# An antibody interface with LYR motif-containing protein 9

The target was LYR motif-containing protein 9, a small protein of bilaterian animals. The site lay along two helical stretches and an adjoining loop, and the binder was an antibody Fv. All structures and binding outcomes described here were predicted by computation, and none was measured.

Target sequence: MVPIVGLIAKSAVNTPRLLYRYLFRCCDRLPEDAKGHYKHHVRQGFNSHEDETDPERIQQIIKKALEDADWILNKYKVETSS

Starting design: VH: QVQLQQPGAELVKPGASVKLSCKASGYTFTDFSMHWVKQRPGRGLEWIGRINTITGIAKYNEKFKSKATLTVDKPSSTAYMQLSSLTSEDSAVYYCARPQYYGVGGDDYWGQGTTVTVSS VL: QAVVTQESALTTSPGETVTLTCRSSTGGVAADYEYNWVQEKPDHLFTGLIGGNDDRMPGVPARFSGSLIGNKAALTITGAQTEDEAIYFCALYYGGVLVFGGGTKLTVL

Modelled complex:
Amino acid sequence: MVPIVGLIAKSAVNTPRLLYRYLFRCCDRLPEDAKGHYKHHVRQGFNSHEDETDPERIQQIIKKALEDADWILNKYKVETSS
Amino acid sequence: QVQLQQPGAELVKPGASVKLSCKASGYTFTDFSMHWVKQRPGRGLEWIGRINTITGIAKYNEKFKSKATLTVDKPSSTAYMQLSSLTSEDSAVYYCARPQYYGVGGDDYWGQGTTVTVSS
Amino acid sequence: QAVVTQESALTTSPGETVTLTCRSSTGGVAADYEYNWVQEKPDHLFTGLIGGNDDRMPGVPARFSGSLIGNKAALTITGAQTEDEAIYFCALYYGGVLVFGGGTKLTVL
């Protein structure tokens, strides 16, 4: 079993800061021709939500982003962790 | 390579307005907001505000709300700051900066600054 | 408004370890506070050193490290060099705004 490189387990991702770090590390595990596209998508998502302050809405955004990341990692046959 | 290009100097008269530019290159402009910072000798750095490059909506330090107006032009990847009703207190170096968010990706870049001199 | 406080000046010698500190008036080190460190060298040369409290920017020498110590943010230079003589600003990001400290002048003799 290859250890997961990175400091953040998916189950611990509950803030925008932890989500950003987690998603970028997910992108680094994608095939080279997909990395740039998905890193751009992550940056766009964070910029578009930069002014969100409602805690419940923030948690909904985090939940959705984690679900989307799981779908993308599965699409590229990349092992996920929790 | 990421660059934020600013004019070097602006000389303006008291009571006038000036519009400072910051042209971004080397990255996708709408991936990050743009920040503006004021520096006067011996007074450190003051955050003026930031503008969201997707929505065009700005947030301001309350001290600068009546002084500064931030805008963007997406097609040219250029951010602007207009300073109104200029006084000698507005003489300073003004930077645009793309600050790093959340410590990932090596995202901090600063322009070299525009020196604004308010003089009659 | 939050006030961010730094030492006004520190002196060290080449090879020594020096720590610069940064404190917020609003309670220091909450999980959603993000402290950043920026170096200013002569002629307005700004270089980002540390983001996200502890993440070193690309190209920044490994002798620079960021941390949270008690209720303060800290920038540590392990084995200071003469070219590290500069002004160091701490910046707190919280609630969509930035607040700069007054800067620390580091002298290396």

Numbering runs sequentially along each chain rather than following an antibody convention. Binder residues are marked heavy-chain or light-chain, and unmarked residues belong to the target. Each variant was built on, and compared with, the best design up to that point, called the reference.

In the starting model, the first heavy-chain loop faced H40, R43 and Q44, and the second faced N47, S48, E50 and D51. The third lay against the helix running from P16 to F24, where the light chain also reached R17 and R21.

## The two helices and the acidic loop

The first variant combined heavy-chain T30P and Y102E. The threonine had hydrogen-bonded to Q44 and, through its backbone, to N47, while the tyrosine had rested against P16, R17, Y20 and F46. Against the target, the pair made for a far worse predicted binder, and the starting design was kept. No reliable pose emerged. Proline lacks a hydroxyl and a backbone NH, and glutamate puts charge where a ring had covered a largely nonpolar patch, so either could have been responsible.

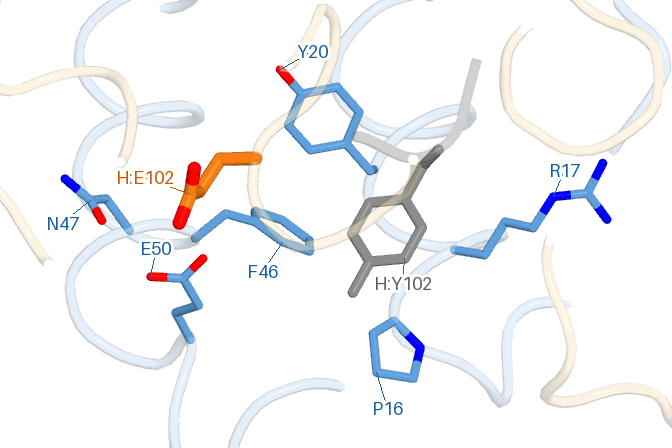
Heavy-chain Y102E overlaid on the earlier pose near P16, R17, Y20 and F46, with the old side chain gray, the new one orange and target residues blue. In every panel, a dashed line is a polar contact in that particular model; the discussion ignores those that don't recur across predictions.

Light-chain E34D and G96L altered two residues that had made no steady target contact. Together they gave an improved predicted affinity, and this variant became the reference. The aspartate formed a salt bridge with R17 and the leucine lay against E50 and D51, although heavy-chain Y102 lost touch with P16. The light chain thus gained a hold at both ends of the site, which probably explained the improvement.

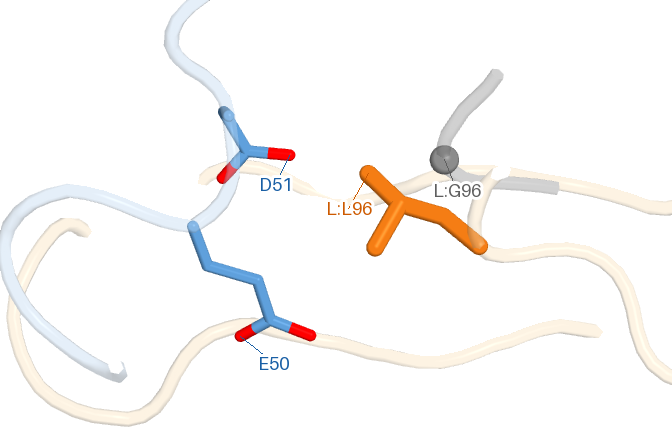
Light-chain G96L beside E50 and D51.

## The margins and the first heavy-chain loop

Heavy-chain A58V enlarged a residue with no persistent target contact. Compared with the reference, it produced tighter predicted binding and was carried forward. The valine did not engage the target either, so contacts did not explain the gain. A branched side chain may have steadied the strand leaving the second loop.

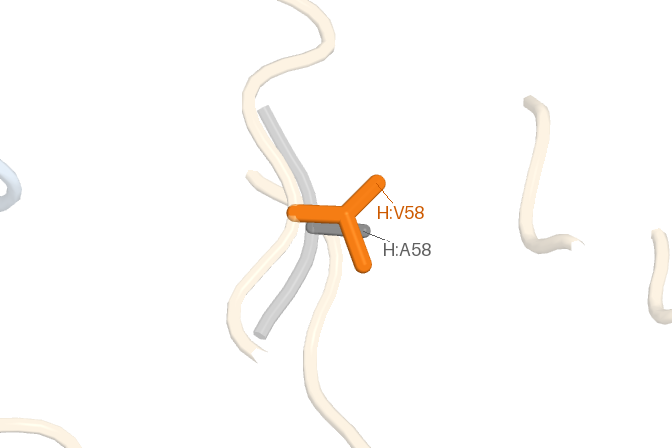
Heavy-chain A58V, with no target residue near enough to draw.

Heavy-chain Q100F replaced another residue without a steady contact. It had essentially no predicted effect and was not retained. The phenylalanine also stayed clear of the target. Elsewhere, heavy-chain T28 met H40 and light-chain D54 paired with R21, while heavy-chain V104 left Y20, shifts that apparently balanced out.

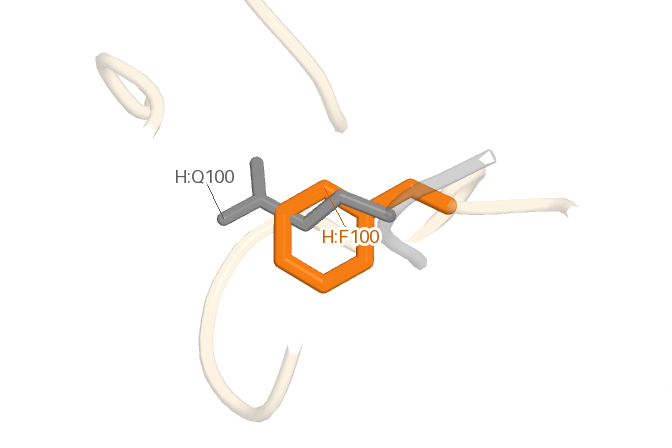
Heavy-chain Q100F, with no target residue within drawing range.

Heavy-chain T30V and G103N changed the threonine bonded to Q44 and N47 and a glycine that grazed R21. The result was a worse predicted binder, and the reference stood. Valine kept the backbone bond to N47 but merely leaned on Q44, and the asparagine only brushed E50. Heavy-chain S33, Y102 and V104 lost contacts with N47, R21 and Y20, respectively. The missing hydroxyl and reduced loop flexibility were both plausible causes.

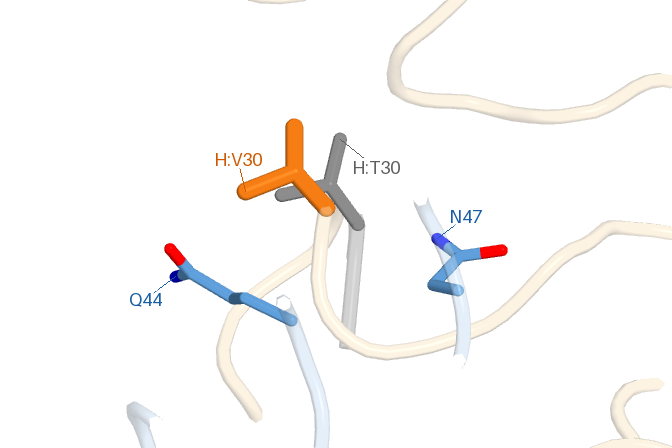
Heavy-chain T30V beside Q44 and N47.

## The light chain around R17

Light-chain N53T exchanged a residue that only just reached R17. Predicted affinity was conserved, and the change was set aside. Threonine made the same marginal contact, suggesting that either small polar residue served here.

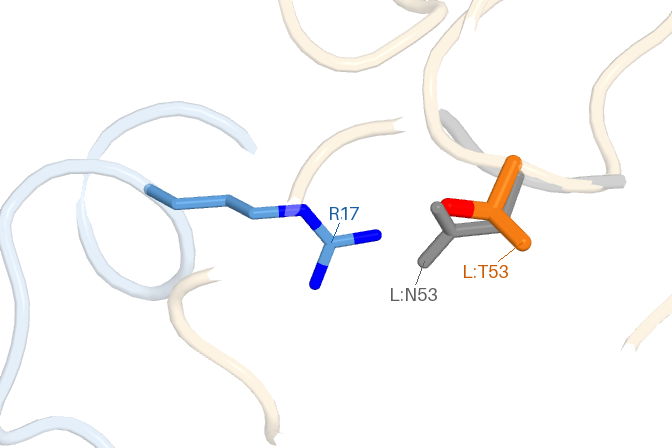
Light-chain N53T near R17.

Light-chain G52F added a ring to a residue whose backbone hydrogen-bonded to R17. It produced looser predicted binding and was dropped. The backbone bond survived and the ring settled against R17, but heavy-chain Y102 lost its contacts with R17 and R21, and heavy-chain V104 left R21. The added bulk seemed to gain a local contact by displacing the third heavy-chain loop.

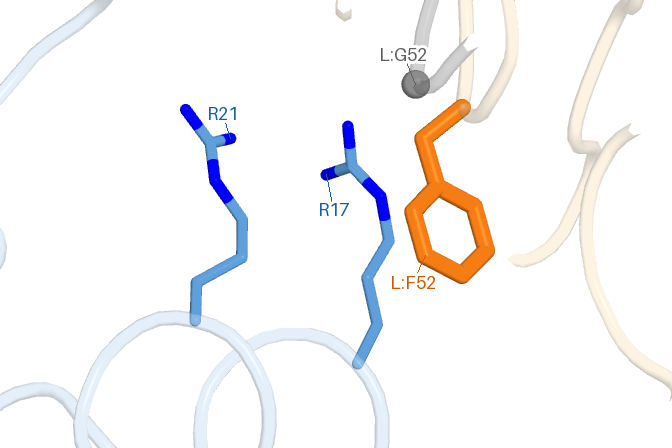
Light-chain G52F near R17 and R21.

Light-chain D34E restored the original glutamate in place of the aspartate that lay against R17 and formed a salt bridge with it. The predicted effect was negligible, so the aspartate stayed. Glutamate made the same contacts, and heavy-chain T28 reached H40. Since either acid served, light-chain G96L was the likelier source of the earlier paired gain.

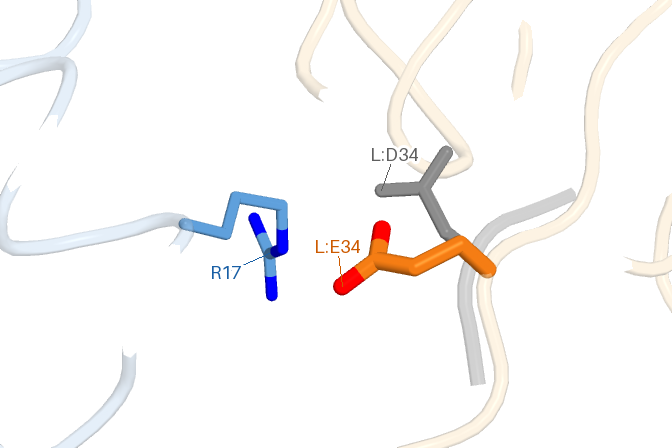
Light-chain D34E beside R17, with the earlier binder overlaid on the new pose.

## The polar contacts at N47 and E50

Heavy-chain N52D altered an asparagine that hydrogen-bonded to E50 and to both the backbone and side chain of N47. This made for a far worse predicted binder and was discarded. No dependable pose was found. Aspartate has nearly the same shape, but its charged side chain cannot donate hydrogen bonds, and it would probably have been repelled by E50 and D51.

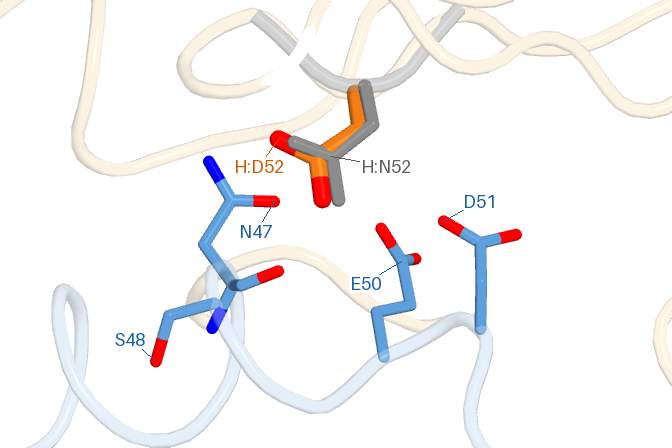
Heavy-chain N52D overlaid on the earlier pose among N47, S48, E50 and D51.

Heavy-chain S33P removed a serine hydrogen-bonded to N47 and E50. Predicted affinity was compromised, and the serine was kept. Proline scarcely reached either residue, while heavy-chain N52 pressed against N47 and lost its bond to E50. The serine and asparagine therefore appeared to work as one network.

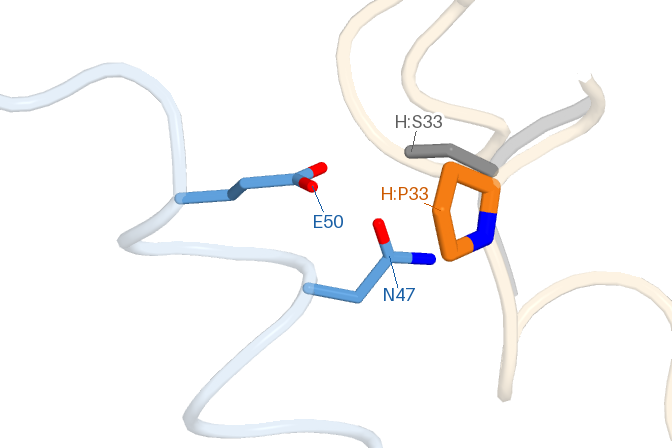
Heavy-chain S33P beside N47 and E50.

## The first light-chain loop and the heavy-chain loops

Light-chain A31L lengthened a residue whose backbone bonded to R17. Predicted binding was about equivalent, and the reference was unchanged. Leucine preserved the bond and reached L18, a contact perhaps too peripheral to matter.

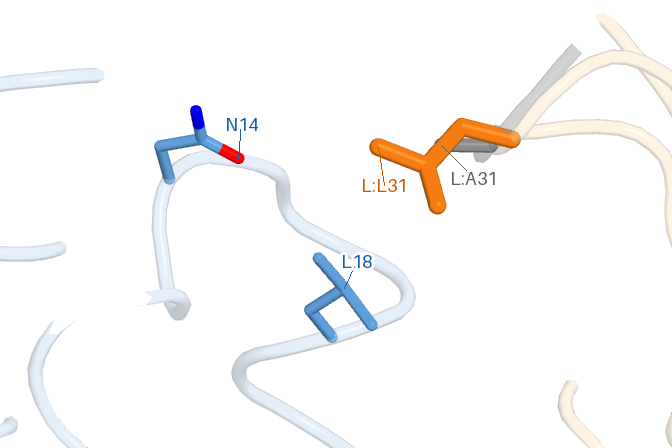
Light-chain A31L near N14 and L18.

The next variant joined heavy-chain D31E and Y101R with light-chain Y33Q. The aspartate had bonded to H40 and Q44 and rested on R43, the heavy-chain tyrosine had lain against Y20 and F46, and the light-chain tyrosine had grazed R17. The combination was predicted to be favorable and became the reference.

The glutamate gave up Q44 but kept the bond to H40 and formed a salt bridge with R43. The arginine paired with E50, and the glutamine remained marginal. Heavy-chain T28 and Y102 gained contact with H40 and P16, while backbone bonds to Q44, R21 and R17 were lost. Better charge matching probably outweighed these losses, although no change could be credited alone.

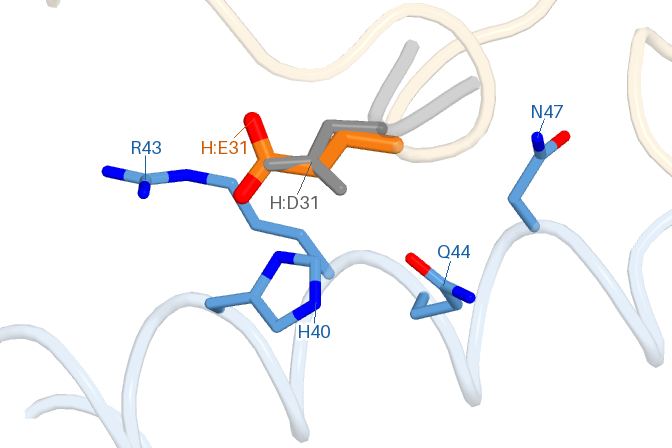
Heavy-chain D31E beside H40, R43, Q44 and N47.

Heavy-chain E31Y and T55A replaced that glutamate, engaged with H40 and R43, and a threonine that skimmed S48 and D51. They made for a far worse predicted binder and were not kept. Tyrosine still bonded to H40 and covered R43 and Q44, but the salt bridge was gone, and alanine made no steady contact. Heavy-chain T28 and F32 left H40 and R43, and heavy-chain N52 traded E50 for D51. Losing the charge pair may have unsettled both loops, though the alanine could have contributed.

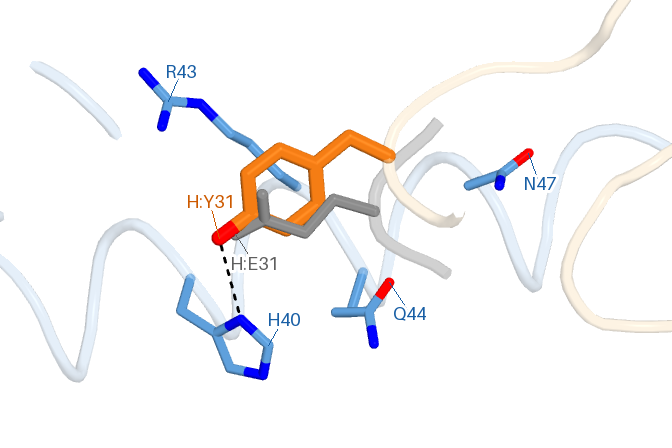
Heavy-chain E31Y beside H40, R43, Q44 and N47.

Heavy-chain E31D and R101K shortened the partners of R43 and E50 while preserving their charges. Predicted affinity fell, and the reference was retained. Aspartate regained the bond to Q44 and lysine lay against Y20, but neither formed a salt bridge. Heavy-chain V104 also left Y20 and R21. Reach and geometry seemed to matter alongside charge, although the two changes were not separated.

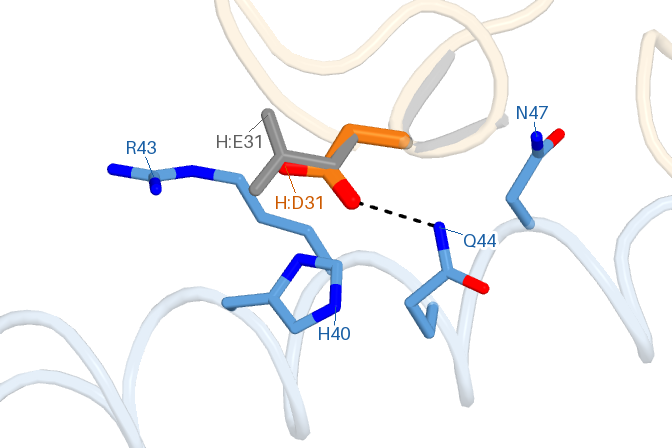
Heavy-chain E31D beside H40, R43, Q44 and N47.

Heavy-chain N52Q was combined with light-chain A31W and N53D. The heavy-chain asparagine had bonded to N47 and E50, the alanine now only brushed R17, and the light-chain asparagine rested on R21. The variant produced far looser predicted binding and was rejected. Glutamine lay against N47, S48 and E50 but hydrogen-bonded to D51 instead, and neither new light-chain residue held the target. Heavy-chain T28, I57 and V104 also lost contacts. The longer amide may have misaligned the polar network, but the light-chain changes could have shared the blame.

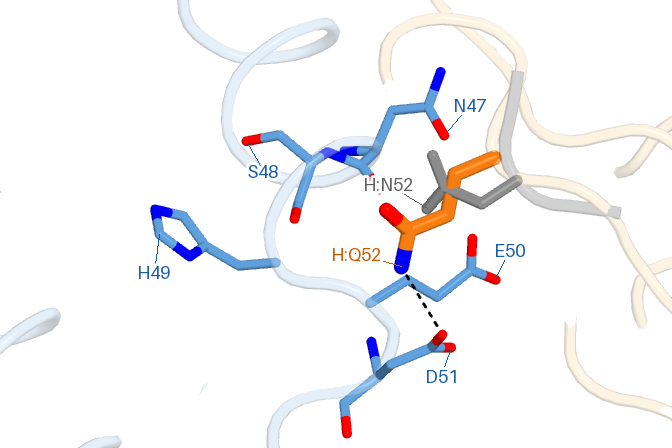
Heavy-chain N52Q among N47, S48, H49, E50 and D51.

## The complete interface

The best design carried heavy-chain D31E, A58V and Y101R with light-chain Y33Q, E34D and G96L. It was predicted to bind far better than the starting design, and its interface was modelled with confidence.

Final design: VH: QVQLQQPGAELVKPGASVKLSCKASGYTFTEFSMHWVKQRPGRGLEWIGRINTITGIVKYNEKFKSKATLTVDKPSSTAYMQLSSLTSEDSAVYYCARPQRYGVGGDDYWGQGTTVTVSS VL: QAVVTQESALTTSPGETVTLTCRSSTGGVAADQDYNWVQEKPDHLFTGLIGGNDDRMPGVPARFSGSLIGNKAALTITGAQTEDEAIYFCALYYGLVLVFGGGTKLTVL

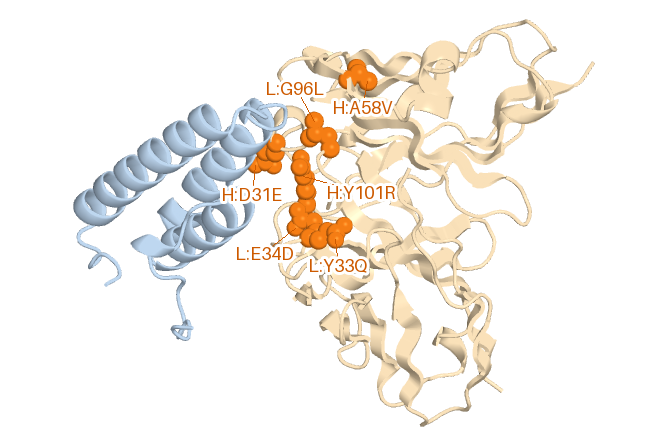
The final complex, with the target pale blue, the binder pale orange and side chains differing from the start shown as orange spheres.

The predictions favored small hydrogen-bonding side chains around Q44, N47 and E50, namely heavy-chain T30, S33 and especially N52. They also favored charges able to reach their partners: heavy-chain E31 for R43, heavy-chain R50 and R101 for the acidic loop, and either acid at light-chain 34 for R17. Heavy-chain Y102 and V104 covered the patch around Y20, F24 and F46, light-chain L96 lay against E50 and D51, and valine was preferred to alanine at heavy-chain 58.

The clearest things to avoid were an acid at heavy-chain 52, proline at heavy-chain 33 and a bulky ring at light-chain 52. On the evidence of combined changes only, the predictions also disfavored removing the heavy-chain T30 hydroxyl or Y102 ring, lengthening heavy-chain N52, and giving up the salt bridges at heavy-chain 31 and 101.